# A minibinder along a strand of lumazine-binding protein

An aspartate flanked by two isoleucines marks this site on the lumazine-binding protein from Flavobacteriaceae, placing a negative charge on a strand beside a largely hydrophobic helix. The structures and binding effects described here are all computed, so they are plausible estimates rather than measurements.

Target: MYRFKFTLFIALFLSISLMSQNEENEVVEITKTVQNYYDGYIYRDISKLNKAFDTVHGTMKVPIKQNNNITGYKNVYFKDILPIWGNRKKLENRILENCALTILNIDIVDATIASSKISMKVEDITYIDILSLEKINNSWRITNKIYVTRN

Starting binder, 90 residues: MVIIRVEVRNLRLPNPFLRIVRVIDPDTDELILVRIAVVPLPRDENGNRIGLVGVVTKRTDPKTGKTTTRLRVWQVELDDDGNAVIDIEV

Backbone model:
């Protein structure tokens, strides 16, 4: 199921490659980074998670809620949360069939920084992430995540 | 602010829509080179025709030759004939 959506992004990248040689690799590589995040998350694969994220300085903002209102955000380092995600109980195949990744947009500046909005569906919960990415040692890494959940 | 309006017509597999536009930003005198591609995708869950848009913008400062580059990718809905109007801020 995720391979079908990855194939559609490959077709786009081939078309964009006809437009510009310098930009073709960046879209492909960012898509691979996002795919590693998704695969790492749903298959509990810490190796893929560690490839997708900046584990030195990267963070996510987790909402703090009181009475259904957001009163602030807690800064959580990927180095601390990725092992937690990777050690979670494996999802059953029935649940995995209801998981999906959709990349809604990618915005790249000077092949150095980027953002991407994605939708990550895990059965009946959908996460909409806005990701910040940076090229670090010639590898695209997620350096910040903000998100909302939809049921 | 410079906005380029692109009219996509009769978009269907296997033919992508491709366009290159050159403009000068009237406020900054920068040369703006815009490369635009729209690729048809399979219909969505609701039966809508979908196009995937890629836009590469390169701005060149005429005094220094310094360049900046931006690449954007997003989806647009097409009508039943494969048409769409896309407004691109450059």
């Amino acid at each position: 199921m995720y391979r079908f959506k990855f194939t559609l992004f490959i077709a786009l990248f081939l078309s964009i490659s006809l437009m510009s040689q310098n930009e073709e690799n960046e879209v492909v590589e960012i898509t691979k980074t996002v795919q590693n995040y998704y695969d790492g998350y749903i298959y509990r694969d810490i190796s893929k998670l560690n490839k997708a994220f900046d584990t030195v300085h990267g963070t996510m903002k987790v909402p703090i809620k009181q009475n259904n209102n957001i009163t602030g955000y807690k800064n959580v380092y990927f180095k601390d949360i990725l092992p937690i995600w990777g050690n979670r109980k494996k999802l059953e195949n029935r649940i995995l069939e209801n998981c999906a990744l959709t990349i809604l947009n990618i915005d790249i500046v000077d092949a150095t920084i980027a953002s991407s909005k994605i939708s990550m569906k895990v059965e009946d919960i959908t996460y909409i992430d806005i990701l910040s990415l940076e090229k670090i040692n010639n590898s695209w890494r997620i350096t910040n995540k903000i998100y909302v959940t939809r049921n | 602010m410079v906005i380029i309006r692109v009219e996509v017509r009769n978009l269907r597999l296997p033919n992508p829509f491709l366009r290159i536009v050159r403009v000068i930003d009237p406020d900054t005198d920068e040369l703006i080179l815009v490369r635009i591609a729209v690729v048809p995708l399979p219909r969505d869950e609701n039966g809508n025709r979908i196009g995937l848009v890629g836009v590469v913008t390169k701005r060149t400062d005429p005094k220094t030759g310094k360049t900046t580059t931006r690449l954007r990718v997003w989806q647009v809905e097409l009508d039943d004939d494969g048409n769409a109007v896309i407004d691109i801020e450059v």

The binder's fifth strand pairs with the target's strand, its Thr69, Leu71 and Val73 making backbone hydrogen bonds to target Asp110, Ile108 and Ile106. The aspartate between the isoleucines, Asp107, forms a salt bridge with binder Arg70 and lies against binder Arg72.

## 1. R72Y

R72Y is predicted to impair binding severely. Arg72 on the binder's fifth strand rests against target Asp107, whereas the tyrosine variant cannot be placed reliably. A neutral ring is presumably a poor substitute for a flexible cation beside a carboxylate.

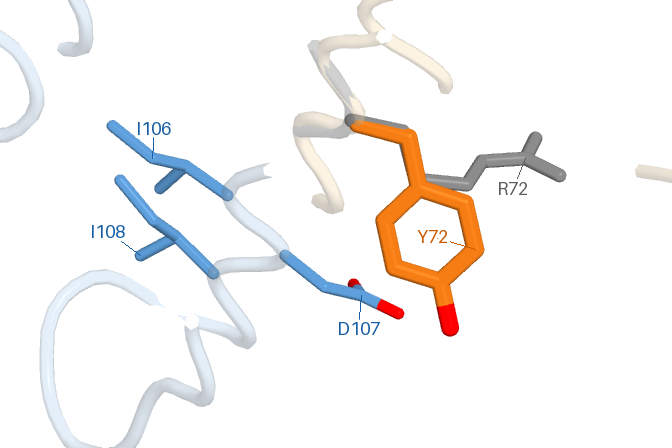
R72Y laid onto the earlier pose, with the old side chain gray, the new one orange, and target Ile106, Asp107 and Ile108 blue. These views use one predicted model apiece and draw its polar contacts as dashes; the text counts only contacts that most of the models share.

## 2. V73T

V73T leaves predicted affinity about level and is not kept. Binder Val73 touches target Leu12; threonine meets Leu14 instead, retaining the strand pairing with Ile106 and adding a hydrogen bond to its backbone. The pose shifts, and binder Arg35 and Leu41 release target Met19 and Leu8, perhaps cancelling that gain.

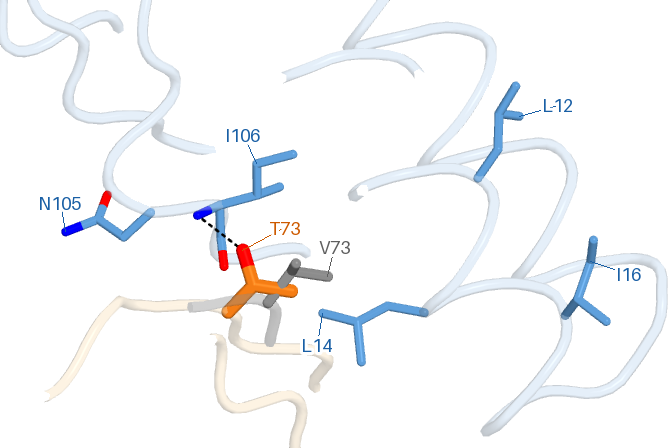
V73T with target Leu12, Leu14, Ile16, Asn105 and Ile106.

## 3. R72T

R72T is inferior by the score, so the starting design remains the current lead. The arginine that lay against target Asp107 is gone, and no dependable pose emerges. Threonine suits strands, but probably lacks the reach this position needs.

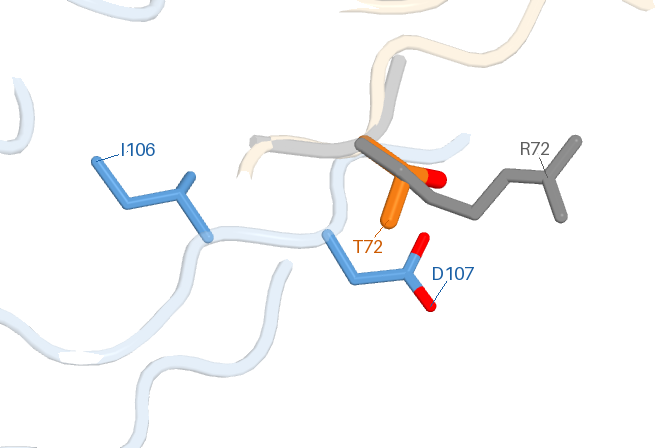
R72T laid onto the earlier pose, beside target Ile106 and Asp107.

## 4. T68H

With T68H, predicted affinity rises, and this variant becomes the current lead. Thr68 on the binder's fifth strand only grazes target Asp110. Histidine lies against it and forms a hydrogen bond, plausibly securing this end of the paired strands. Elsewhere, binder Arg35 trades target Met19 for Leu18, while binder Leu71 picks up Met19.

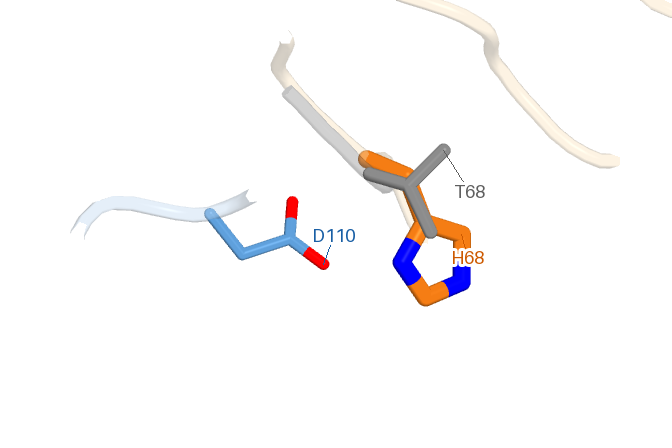
T68H beside target Asp110.

## 5. L18W

L18W is predicted to be tolerated, without benefit, and is set aside. The binder's Leu18, on its second strand, brushes target Ile16 and Ser17. Tryptophan finds no lasting partner, so its extra surface apparently goes unused.

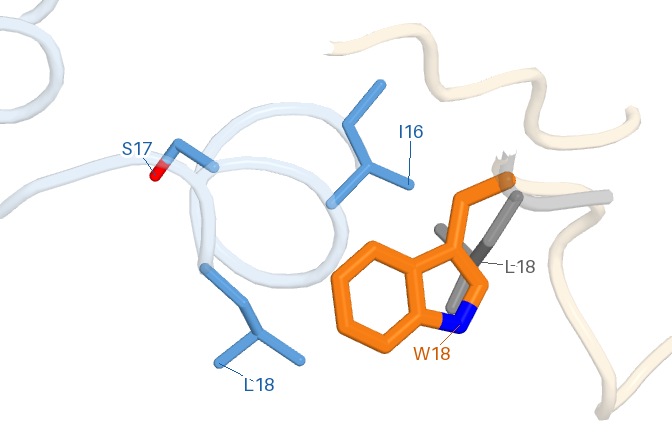
Binder substitution L18W near target Ile16, Ser17 and Leu18.

## 6. A37M

A37M makes little difference by the score, and alanine stays. On the binder's third strand, Ala37 contacts target Ile16 and Leu18. Methionine reaches Phe13 and Ser17 instead, while binder Arg35 loses target Leu18, which looks like an even exchange.

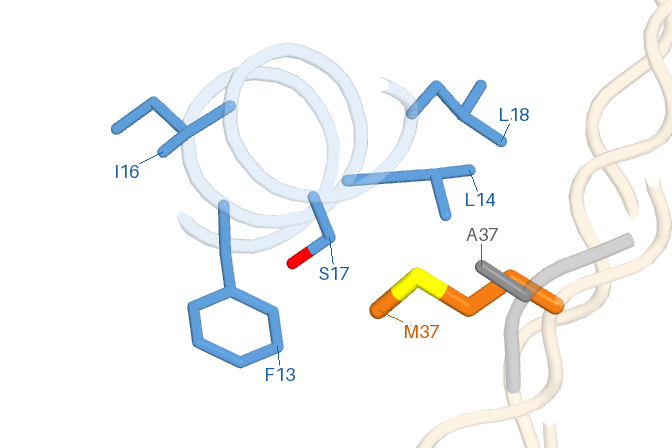
A37M among target Phe13, Leu14, Ile16, Ser17 and Leu18.

## 7. R72T

R72T, now on the design carrying His68, is again predicted to be damaging and is dropped. Arginine leans on target Asp107, but with threonine the binder's placement is uncertain. The histidine's hydrogen bond seemingly cannot compensate.

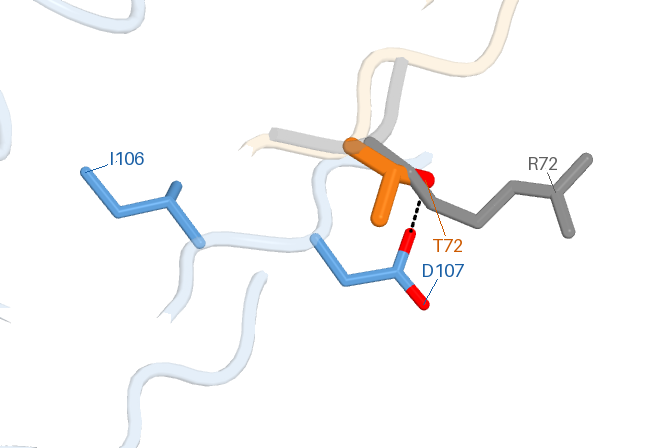
R72T beside target Ile106 and Asp107.

## 8. Q75W

Under Q75W, predicted affinity hardly moves, and the current lead stands. Gln75, further along the binder's fifth strand, skims target Leu104. Tryptophan spreads over Phe9, Thr102 and Leu104 and hydrogen-bonds to the Ile103 backbone. The contacts do not explain why this brings no advantage.

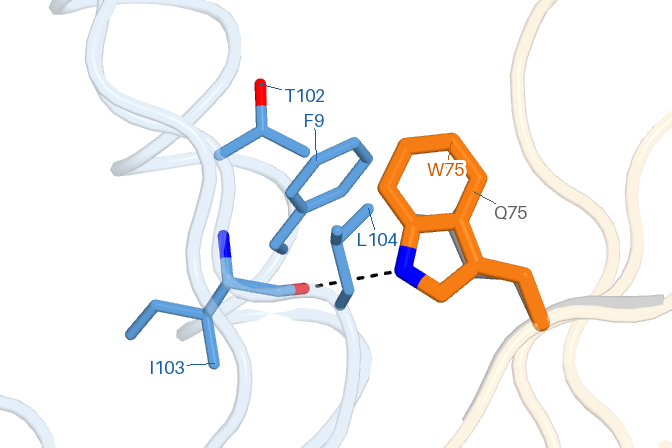
Q75W with target Phe9, Thr102, Ile103 and Leu104.

## 9. P40L

P40L is neutral by the score and is not carried forward. Neither proline nor leucine at this position on the binder's third strand engages the target consistently. Binder Arg35 loses its contact with target Leu18 at no evident cost.

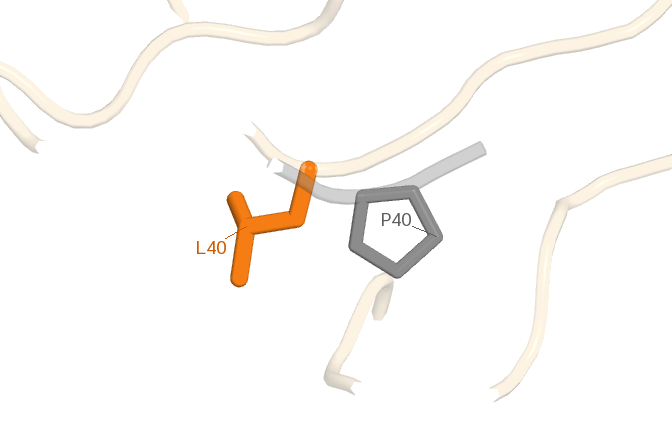
P40L, with no target residue close enough to draw.

## 10. V73L

V73L is predicted to improve binding and joins T68H in the current lead. In the preceding lead, binder Val73 touches target Phe9. Leucine settles against Phe13, Val27 and Ile106 and preserves the backbone bond to Ile106, its extra reach probably fitting the hydrophobic space between helices and strand. The pose also shifts, bringing binder Pro16, Ala37 and Pro42 against target Ile16, Phe13 and Phe9, respectively.

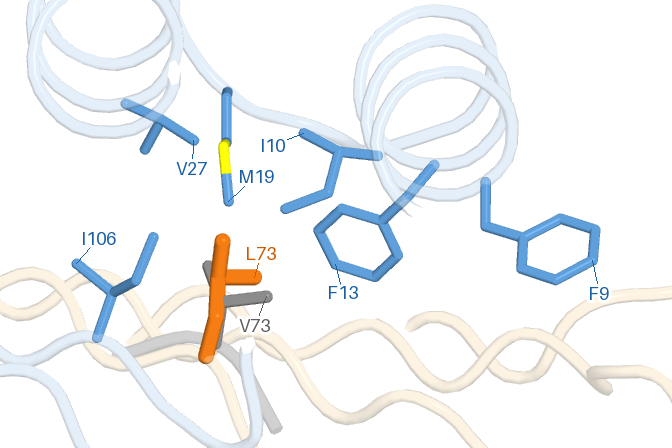
V73L among target Phe9, Ile10, Phe13, Met19, Val27 and Ile106.

## 11. R72K

R72K makes predicted affinity fall sharply, so arginine is retained. Where binder Arg72 lies against target Asp107, lysine holds no stable contact, and the binder docks differently. Positive charge alone therefore seems insufficient. With tyrosine and threonine also disfavored, the likely requirement is arginine's length and flat guanidinium group.

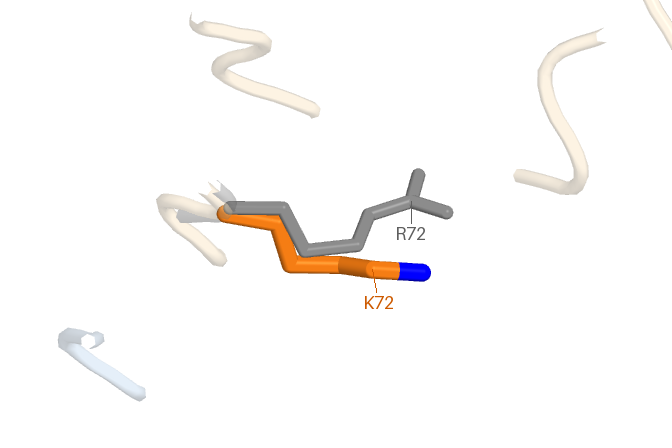
R72K, with the old binder laid onto the new pose and no target residue near enough to draw.

## 12. Q75Y

Q75Y is far inferior by the score and is discarded. Binder Gln75 sits lightly against target Phe6, Ile103 and Leu104; tyrosine has no persistent partner, and the pose changes. Bulk alone is a doubtful explanation, since tryptophan was tolerated, although that was before Leu73 shifted the interface.

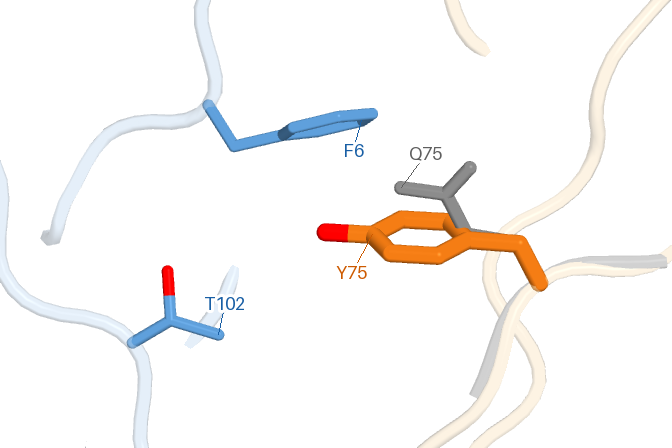
Q75Y near target Phe6 and Thr102, with the old binder laid onto the new pose.

## 13. L73F

L73F is predicted to impair binding, and leucine stays. Phenylalanine preserves leucine's contacts with target Phe13, Val27 and Ile106, including the backbone bond, and adds Ile10. Nothing there accounts for the decline, though a rigid ring may fit less comfortably in a space that valine and threonine underfill.

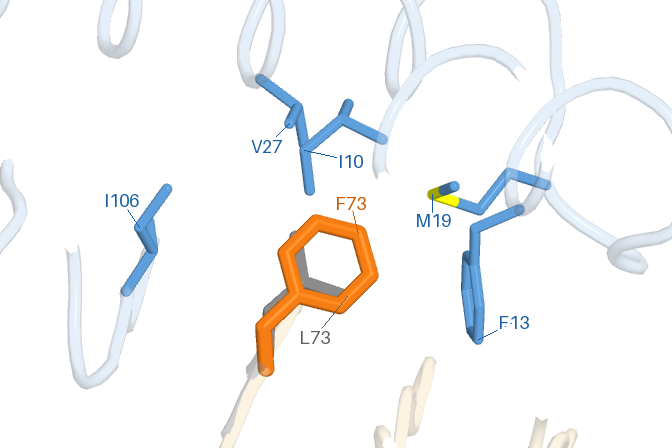
L73F among target Ile10, Phe13, Met19, Val27 and Ile106.

## 14. W74F

W74F is predicted to be highly damaging and is rejected. Trp74 on the binder's fifth strand makes only glancing contact with target Leu104 and Asn105, yet phenylalanine gives a different pose and no sustained contact. Such light contacts hardly explain the loss; tryptophan may instead support the binder's own structure.

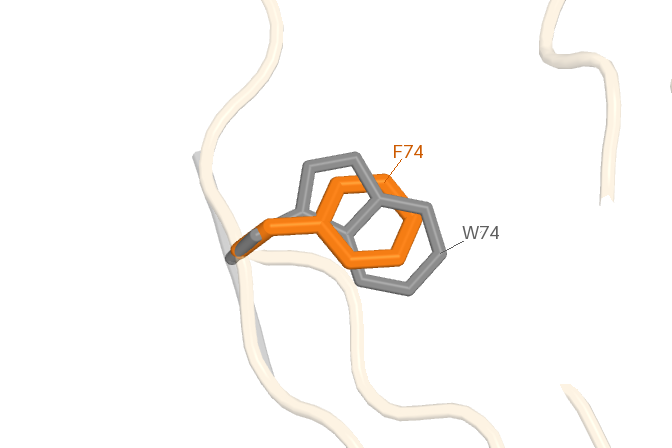
W74F, with the old binder laid onto the new pose and no target residue within drawing range.

## 15. P42Y

P42Y leaves predicted binding essentially unchanged, so proline remains. In a binder loop, Pro42 rests on target Phe9, whereas tyrosine reaches target Tyr2. One ring contact appears to substitute for another.

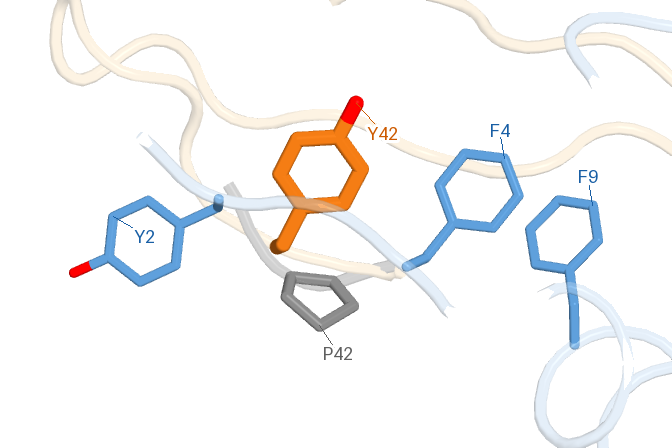
P42Y with target Tyr2, Phe4 and Phe9.

## 16. L71Y

With L71Y, predicted affinity falls, and the substitution is not kept. Like binder Leu71, tyrosine contacts target Met19, Glu23, Val27 and Ile108 and pairs with the Ile108 backbone. The losses lie elsewhere: binder Val39, Leu52 and Leu73 part from target Ile16, Phe13 and Val27, respectively. The larger ring may prop the surfaces apart.

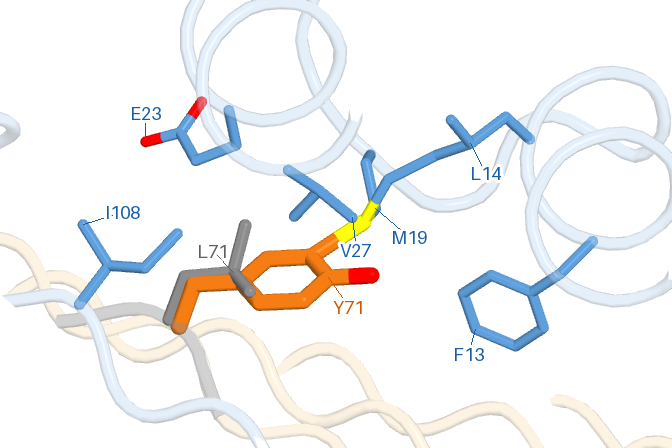
L71Y among target Phe13, Leu14, Met19, Glu23, Val27 and Ile108.

## 17. A37G

A37G is predicted to be advantageous and enters the current lead. Binder Ala37 now presses on target Phe13 and Ser17, whereas glycine just brushes Phe13 and Leu18. Binder Leu18 gains target Ile16 as binder Val39 loses it, binder Leu73 gains target Phe6, and binder Val56 moves from target Met19 and Glu23 to target Leu18. Removing the methyl group may let the neighbors settle better, although methionine's earlier tolerance argues against a simple size rule.

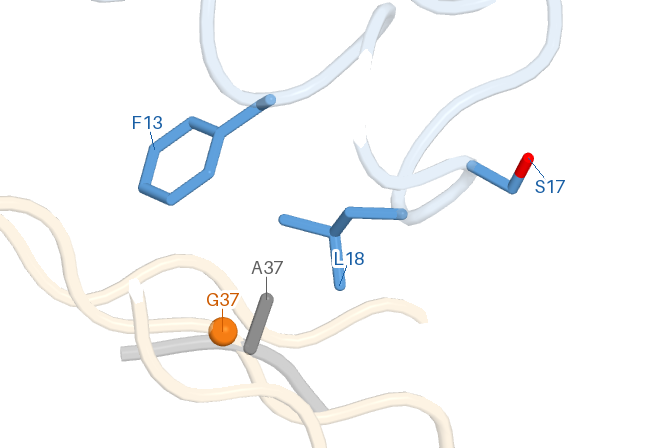
A37G beside target Phe13, Ser17 and Leu18.

## The resulting design and what the target wants

The best design carries A37G/T68H/V73L. It is far superior to the start by the score, and its interface is predicted with confidence.

Final binder: MVIIRVEVRNLRLPNPFLRIVRVIDPDTDELILVRIGVVPLPRDENGNRIGLVGVVTKRTDPKTGKTHTRLRLWQVELDDDGNAVIDIEV

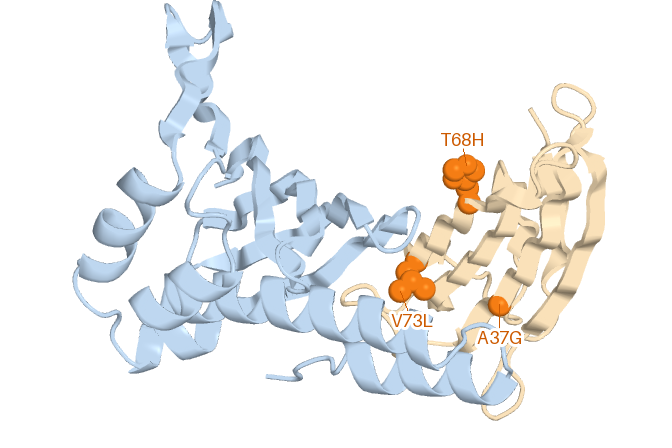
The final complex, with the target pale blue, the binder pale orange and the A37G/T68H/V73L positions marked by orange spheres.

The predictions favor a binder strand that pairs through positions 69, 71 and 73 with the backbone of target Asp110, Ile108 and Ile106. Its polar side chains match the target's acids: His68 hydrogen-bonds to Asp110, Arg70 forms a salt bridge with Asp107 (a position never varied here), and Arg72 lies against that same aspartate.

On the hydrophobic side, they favor leucine at binder positions 71 and 73, which together cover target Phe13, Met19, Val27 and the strand's isoleucines. Binder Val39, Leu41, Pro42 and Leu52 meet the target's phenylalanine-rich N-terminal stretch, with glycine preferred nearby at 37.

The modelled results argue against replacing binder Arg72, even with lysine, shrinking Trp74 to phenylalanine, or introducing tyrosine at 71 or 75 or phenylalanine at 73. Larger side chains at binder positions 18, 37, 40 and 42, and tryptophan at 75, bring no predicted gain, so fit along the paired strand appears to matter more than added bulk.